Reshaping an antibody against a Treponema nuclease domain

The target is a PD-(D/E)XK nuclease domain-containing protein from Treponema.

Target sequence: MDCIVQTETAVYIFEFKLGAKGSPDEAIAQIKEKNYAGKYASCGKPIMLIGASFDERKRTIKEWKAVGI

Starting heavy (HC) and light (LC) variable domains, each numbered sequentially: VH: EVQLLESGGGVVQPGGSLRLSCAASGFTFILAFMNWVRQAPGRGLEWVSAIYALVGKTYYADSVKGRFTISRDNSKNTLYLQMNSLRAEDTAVYYCAKDILVYYGTTIDFIIAYWGQGTLVTVSS VL: DIVMTQSPLSLPVTPGEPASISCRSSQSLLGDYGKNYLDWYLQKPGQSPQLLIYLASNRASGVPDRFSGSGSGTDFTLKISRVEAEDVGVYYCMQGYEIPDTFGQGTRLEIK

Folding the sequences together gives this model.
Amino acid sequence: MDCIVQTETAVYIFEFKLGAKGSPDEAIAQIKEKNYAGKYASCGKPIMLIGASFDERKRTIKEWKAVGI
Amino acid sequence: EVQLLESGGGVVQPGGSLRLSCAASGFTFILAFMNWVRQAPGRGLEWVSAIYALVGKTYYADSVKGRFTISRDNSKNTLYLQMNSLRAEDTAVYYCAKDILVYYGTTIDFIIAYWGQGTLVTVSS
Amino acid sequence: DIVMTQSPLSLPVTPGEPASISCRSSQSLLGDYGKNYLDWYLQKPGQSPQLLIYLASNRASGVPDRFSGSGSGTDFTLKISRVEAEDVGVYYCMQGYEIPDTFGQGTRLEIK
């Protein structure tokens, strides 16, 4: 599950993994593998990749990580 | 400041439809967890539905599944509740509500914190 | 669904006196890292609900320190150390442990 948020100062690319199906590192690896950032490469803003593990049952992010590129 | 303003309530016959709107401001709407919560006249609170903007997931109470659809329009900063096949027990004030985020190390909990003023839906024959 | 049970349902109090409201859940609300997913709301007459206490014991922004929450697992308490006239309304506990979120029946606090 990916979501892209472009603000005036940065582009944030999120990948969420549900339940126990994956880690933040796996989420970030998927963002890179699928090249979700490619169409924003020339926008002149920093790009932040955010991987998160979401617990659907408790409406909680169990773990997250952010990486700049 | 966070502001939430519901509209679209009214009187409708059983089996009818209404669409509620919640105009939102004072926060980054696409990042927000948003809810609908209702309160029947003289009764307690009942959570109805939520939309997790970043996860792209929607959730519904069993009492409304298949009849209600939560959605949003990020270009208008507006949350919606499409209510179909309305029944007398759906009569209530409907509140739009926004979560706050509470951080504990690497975890984030979402807590219902901001509420609009509500809009009254009356289902009456 | 988790059933939330409040007591008392009606609470007449004398101004300046303490008040205590109990909330019990049908299953434990204790999650990871010792967190209890129990929140308290106040609905004053004619108003929308407002958050008072989150995660059992944390006061929301702007809530006076005469309000405190405690408890763990299945049994939770909201205390008001000295009731003031502005505290009148209906108090609800809510569990956020699992979807669907569920509320207690409410406790109506009134000045007697």
């Amino acid at each position: 599950m990916d979501c892209i948020v472009q603000t005036e100062t940065a582009v944030y690319i999120f990948e969420f993994k549900l339940g126990a199906k994956g880690s933040p590192d796996e989420a970030i690896a998927q963002i890179k593998e699928k090249n979700y950032a490619g169409k924003y490469a020339s926008c002149g803003k920093p790009i932040m990749l955010i991987g998160a593990s979401f617990d659907e049952r408790k409406r909680t992010i169990k773990e997250w990580k952010a990486v700049g590129i | 400041e966070v502001q939430l303003l519901e509209s679209g309530g009214g009187v409708v016959q059983p089996g009818g439809s209404l669409r509620l709107s919640c105009a939102a401001s004072g926060f980054t709407f696409i990042l927000a967890f948003m809810n609908w919560v209702r309160q029947a006249p003289g009764r307690g609170l009942e959570w109805v539905s939520a939309i997790y903007a970043l996860v792209g997931k929607t959730y519904y109470a069993d009492s409304v599944k298949g009849r209600f659809t939560i959605s949003r329009d990020n270009s208008k900063n507006t949350l919606y509740l499409q209510m179909n096949s309305l029944r007398a027990e759906d009569t209530a004030v409907y509140y739009c509500a926004k979560d706050i985020l509470v951080y504990y190390g690497t975890t984030i909990d979402f807590i219902i914190a901001y509420w609009g003023q509500g809009t009254l839906v009356t289902v009456s024959s | 669904d988790i059933v939330m049970t409040q007591s008392p349902l009606s609470l007449p109090v004398t101004p300046g006196e303490p008040a205590s409201i109990s909330c019990r859940s049908s299953q434990s609300l204790l999650g990871d890292y010792g967190k209890n997913y129990l929140d308290w709301y106040l609905q004053k007459p004619g108003q929308s609900p407002q958050l008072l206490i989150y995660l059992a014991s944390n006061r929301a922004s702007g809530v006076p320190d005469r309000f405190s929450g405690s408890g763990s697992g299945t049994d939770f308490t909201l205390k008001i150390s000295r009731v003031e006239a502005e505290d009148v309304g209906v108090y609800y506990c809510m569990q956020g442990y699992e979807i669907p979120d569920t509320f207690g029946q409410g406790t109506r606090l009134e000045i007697k």

Every structure, gain, loss and tie described here is a computed estimate rather than a measurement.

The first mutant, HC Y59R + HC I108L + LC Y37P, ranks level with the starting design, our initial template. HC I108, in CDR-H3, makes a backbone hydrogen bond with target I61 and rests against target I61 and W64, while both tyrosines only graze the target. Leucine plausibly preserves that hydrophobic fit, but the mutant's pose is too uncertain to tell. The template stays.

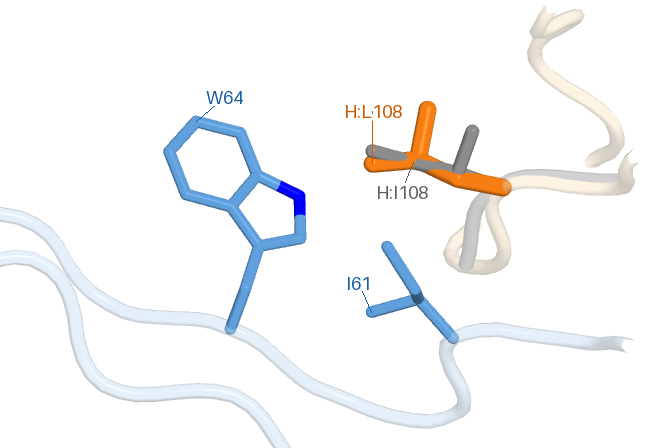
HC I108L beside target I61 and W64, with the old side chain gray, the new one orange and target residues blue. Each close-up shows one of several predicted models, with close polar atoms joined by dashes; a bond that most other predictions lack is treated as absent in the text.

HC G56T + HC Y59F + LC D101Y comes out behind in the prediction. In the template, HC G56 brushes target M1, HC Y59 brushes target F54 and E56, and LC D101 in CDR-L3 forms a salt bridge with target R59. The mutant cannot be placed reliably, but losing that negative charge is a likely cost.

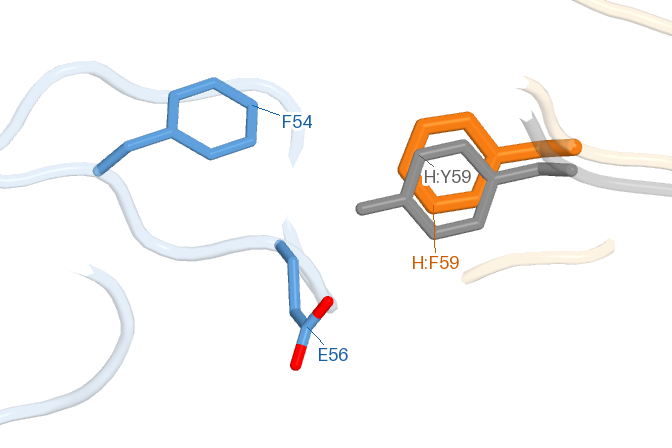
HC Y59F with target F54 and E56.

With HC F33V + HC I112E, the modelled interface deteriorates. The HC F33 ring in CDR-H1 lies against target F54, and valine may be too short to reach it. HC I112 is only marginally in contact with target R59. An acid there might seem attractive, but no dependable pose emerges to show a salt bridge.

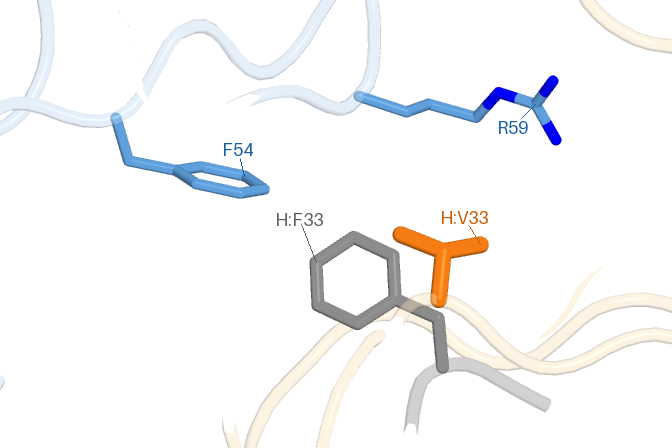
HC F33V with target F54 and R59.

HC Y59N + HC I108S ranks lower than the template. The new geometry is uncertain, but serine would offer target I61 and W64 little of isoleucine's hydrophobic surface. Asparagine also removes the ring near target F54 and E56, so either replacement could contribute.

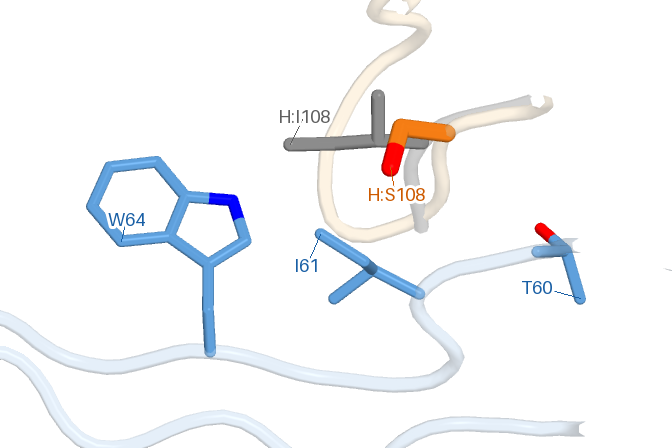
HC I108S with target T60, I61 and W64.

HC I108P + LC Y97P is predicted to be harmful, again without a trustworthy pose. Proline lacks an amide hydrogen and restricts the backbone, which could disturb the pairing of HC 108 with target I61. The other proline removes a CDR-L3 ring that leans on target K58.

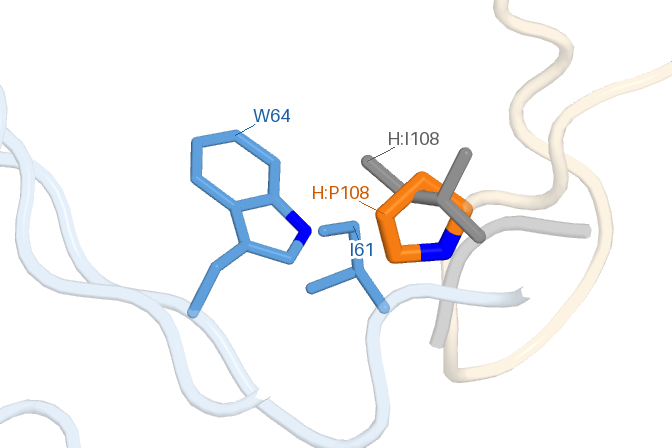
HC I108P with target I61 and W64.

HC V55L + HC G56R, both in CDR-H2, leaves the ranking essentially unchanged. Leucine meets target F16 and F54 just as valine does. Arginine trades glycine's faint contact with target M1 for a hydrogen bond to the backbone of target D2. That bond brings no evident net gain, and the starting design remains the template.

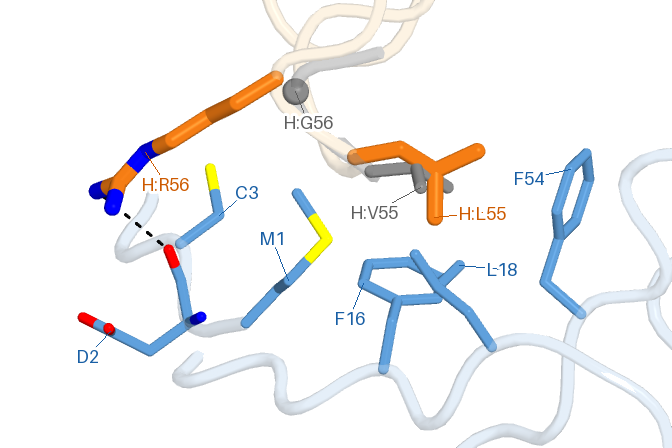
HC V55L + HC G56R with target M1, D2, C3, F16, L18 and F54.

HC Y52F + HC Y103F comes out ahead in the prediction and becomes the template. At HC 52 in CDR-H2, the ring stays on target F54 but gives up its contact and hydrogen bond with target R59. HC 103 in CDR-H3, previously without a stable partner, now meets target W64. Nearby, HC F33 picks up target R59, and HC Y59 hydrogen-bonds to the backbone of target E56. Plain rings may suit these aromatic surfaces, though the two replacements are not tested separately.

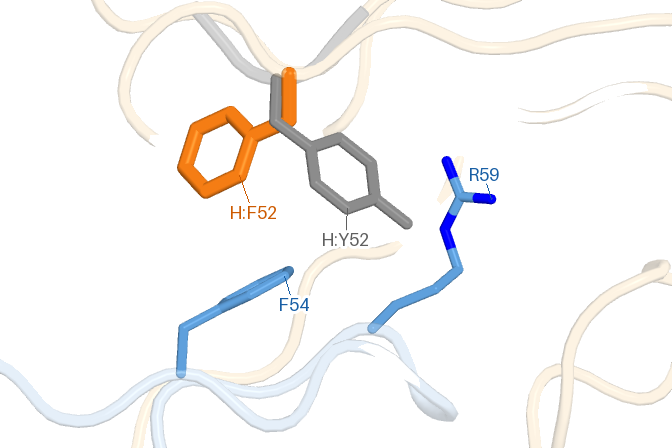
HC Y52F with target F54 and R59.

HC F33Q + LC D101G ranks far worse. In the template, HC F33 touches target F54 and R59, and LC D101 pairs with that same arginine. The mutant has no reliable placement, but removing both the ring and the counter-charge around target R59 could explain such a large drop.

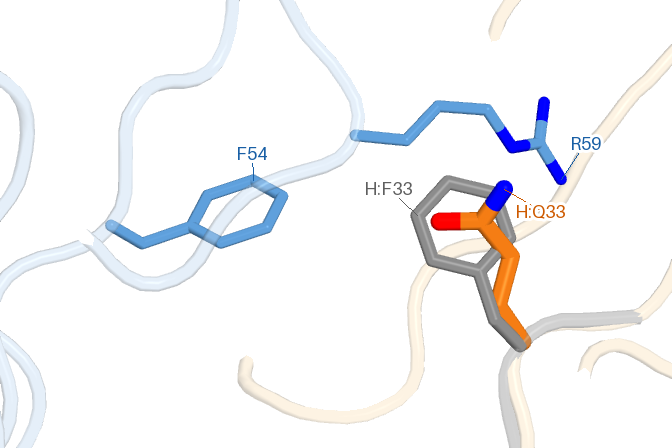
HC F33Q, laid onto the template's pose, with target F54 and R59.

HC L54M + LC Y37F is predicted to be harmless, with no real gain. Methionine, another flexible hydrophobe, covers target C3 and F16 from CDR-H2 as leucine does, and LC 37 in CDR-L1 still only skims target T60. Added contacts elsewhere, including HC F52 with target F16, do not lift the result, and the template is kept.

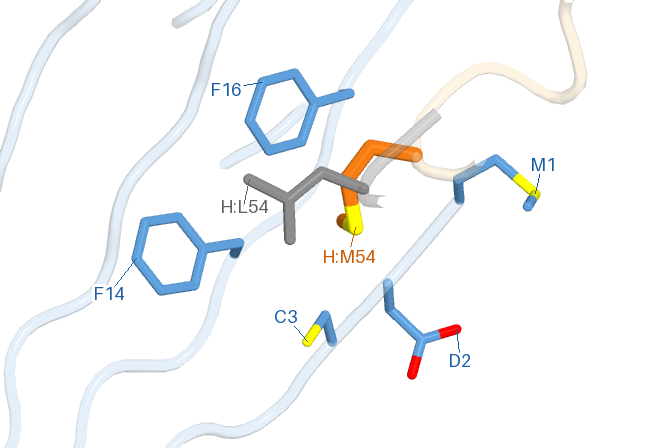
HC L54M with target M1, D2, C3, F14 and F16.

With HC K57L + HC T107A, the modelled interface improves. HC 57 in CDR-H2 exchanges a salt bridge with target E56 for nonpolar contact with target M1 and F54. In CDR-H3, HC 107 goes from resting on target K62 to just grazing target I61 and K62. HC F52, L54 and V55 gain target F16, F14 and M1 respectively, although other contacts go, including the HC Y59 hydrogen bond. Broader hydrophobic coverage may outweigh the lost polar pairs. Both replacements enter the template.

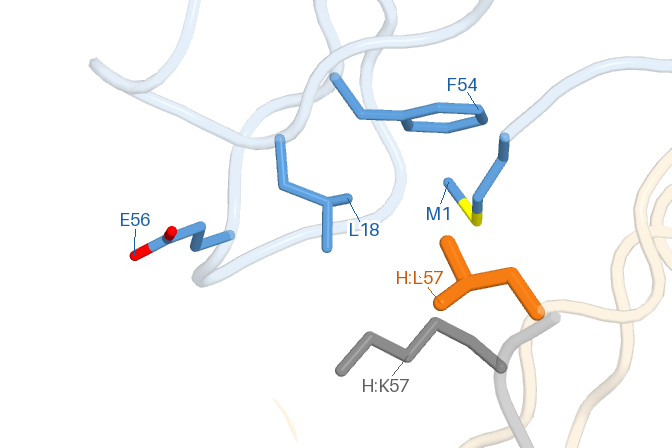
HC K57L with target M1, L18, F54 and E56.

HC F52M + LC Y97F ranks lower. Methionine reaches target F16 and F54, where the template's ring engages target F16, and LC F97 sits closer against target K58 than tyrosine does. HC I112 loses target R59 and LC Y37 loses target K58, but other contacts appear, so the contacts do not clearly explain the decline.

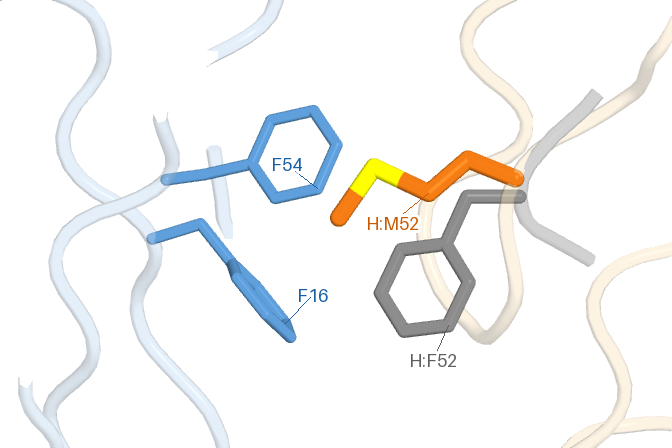
HC F52M with target F16 and F54.

HC A50Q + HC F52W comes out far behind in the prediction. Both CDR-H2 side chains grow: the small HC A50 lies at the fringe of target R59, and HC F52 already sits against target F16. Crowding is a reasonable guess, though the pose is too uncertain to confirm it.

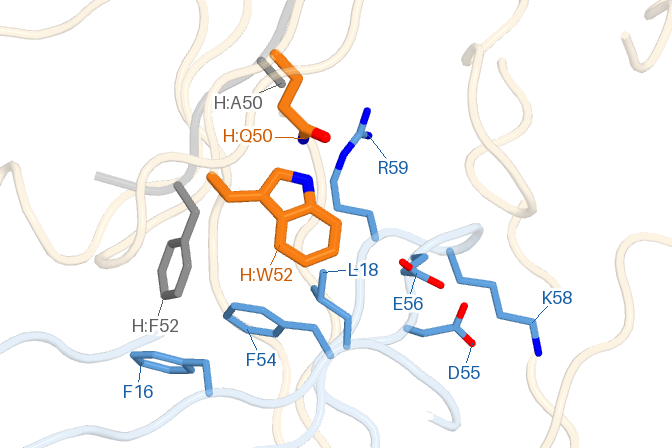
HC A50Q + HC F52W with target F16, L18, F54, D55, E56, K58 and R59.

HC T28I + HC L54P + LC I99A ranks far better and takes over as the template. HC 28 in CDR-H1, previously without a steady contact, now reaches target V5. Proline at HC 54 keeps target F16 but releases target C3 and F14, while HC I30 gains target V5 and HC L31 gains target V5 and F14. LC 99 loses its backbone hydrogen bond with target R57 and only brushes target R59.

Other polar links disappear too: those from HC N35 and D99 to target R59, and from HC D109 to target T60. The gain may come from CDR-H1 settling onto the hydrophobic strands, but no single replacement can be credited.

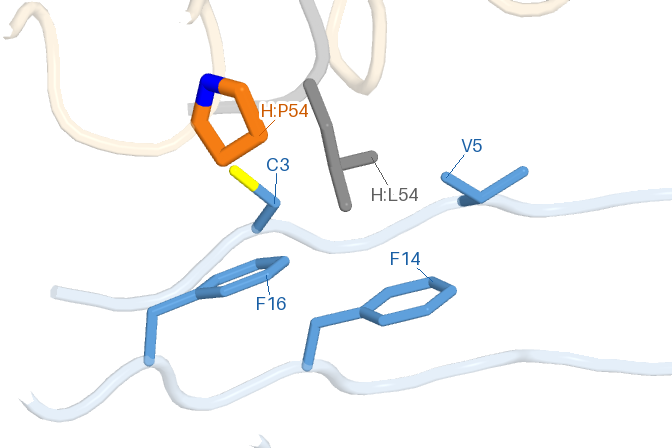
HC L54P with target C3, V5, F14 and F16.

HC L31Y + LC G96L is predicted to be very harmful. HC L31 spans target C3, V5, F14 and F16, and tyrosine keeps all but target F16. LC 96 in CDR-L3 stays at the edge of target R59 as either residue. The contact changes look modest for so large a loss, so the added bulk may impose strain at either site.

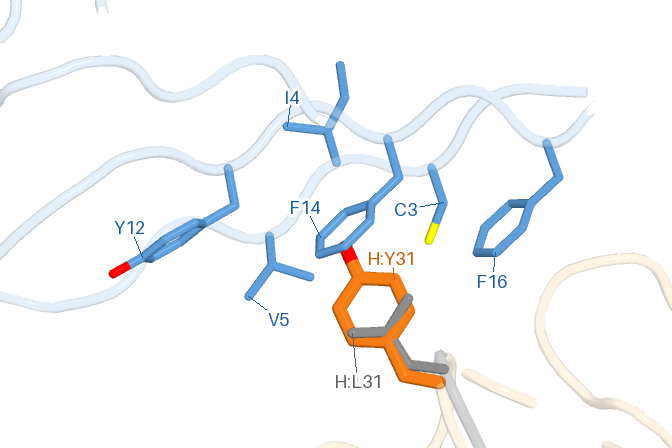
HC L31Y with target C3, I4, V5, Y12, F14 and F16.

With HC F33P + HC P54G, the modelled interface deteriorates. Proline at HC 33 loses target F54 and R59, and glycine at HC 54 barely reaches target M1 and F16. HC L31 and F52 also let go of target F16, and HC I30 shifts from target V5 to C3. New contacts with target R59 from HC F52 and F110 apparently do not make up for the thinner hydrophobic cover, and the template stands.

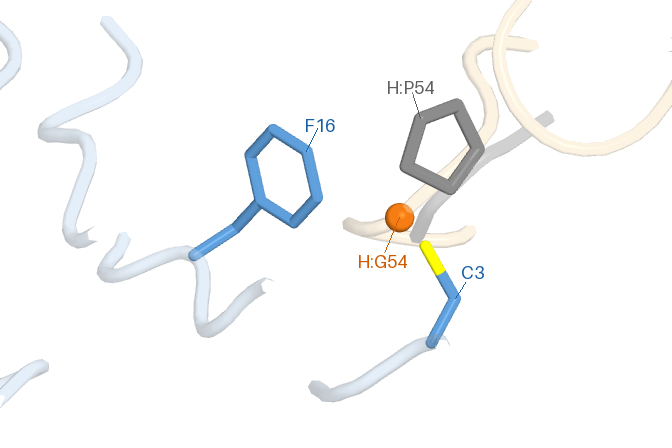
HC P54G with target C3 and F16.

The best design carries HC T28I + HC Y52F + HC L54P + HC K57L + HC Y103F + HC T107A + LC I99A. It ranks far higher than the start, and its predicted interface is moderately confident.

Final sequences: VH: EVQLLESGGGVVQPGGSLRLSCAASGFIFILAFMNWVRQAPGRGLEWVSAIFAPVGLTYYADSVKGRFTISRDNSKNTLYLQMNSLRAEDTAVYYCAKDILVFYGTAIDFIIAYWGQGTLVTVSS VL: DIVMTQSPLSLPVTPGEPASISCRSSQSLLGDYGKNYLDWYLQKPGQSPQLLIYLASNRASGVPDRFSGSGSGTDFTLKISRVEAEDVGVYYCMQGYEAPDTFGQGTRLEIK

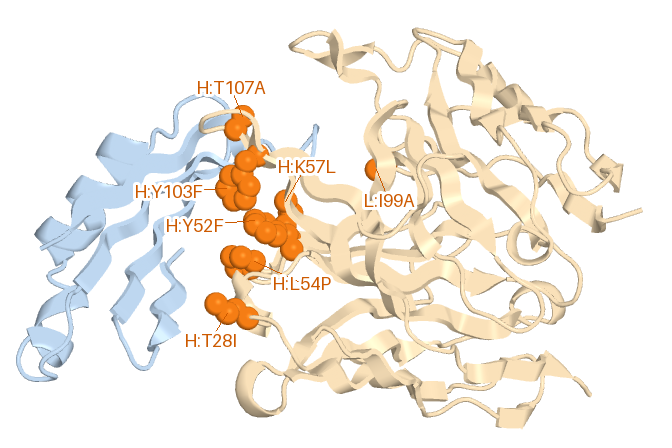
The whole final complex, with the target pale blue, the binder pale orange and side chains that differ from the start as orange spheres.

For this target, the predictions favor broad hydrophobic coverage, mostly from the heavy chain. Aliphatic side chains at HC 28, 30 and 31 cover target V5, with HC L31 extending to target C3, F14 and F16. Phenylalanines at HC 33 and 52, together with nonpolar HC P54, V55 and L57, cover the patch around target F16 and F54. In CDR-H3, HC F103, I108 and F110 supply hydrophobic surface for target I61 and W64, while HC T106 and I108 pair with the target's backbone. Acids at LC 101 and 32 meet target R59 and K58.

The predictions argue against losing the HC 33 ring or the LC 101 charge, putting serine or proline at HC 108, stripping HC 54 to glycine, and adding bulk at HC 31, 50 or 52. Each warning comes from combined replacements, so the individual blame is uncertain. Several other polar bonds appear expendable when hydrophobic coverage grows in their place.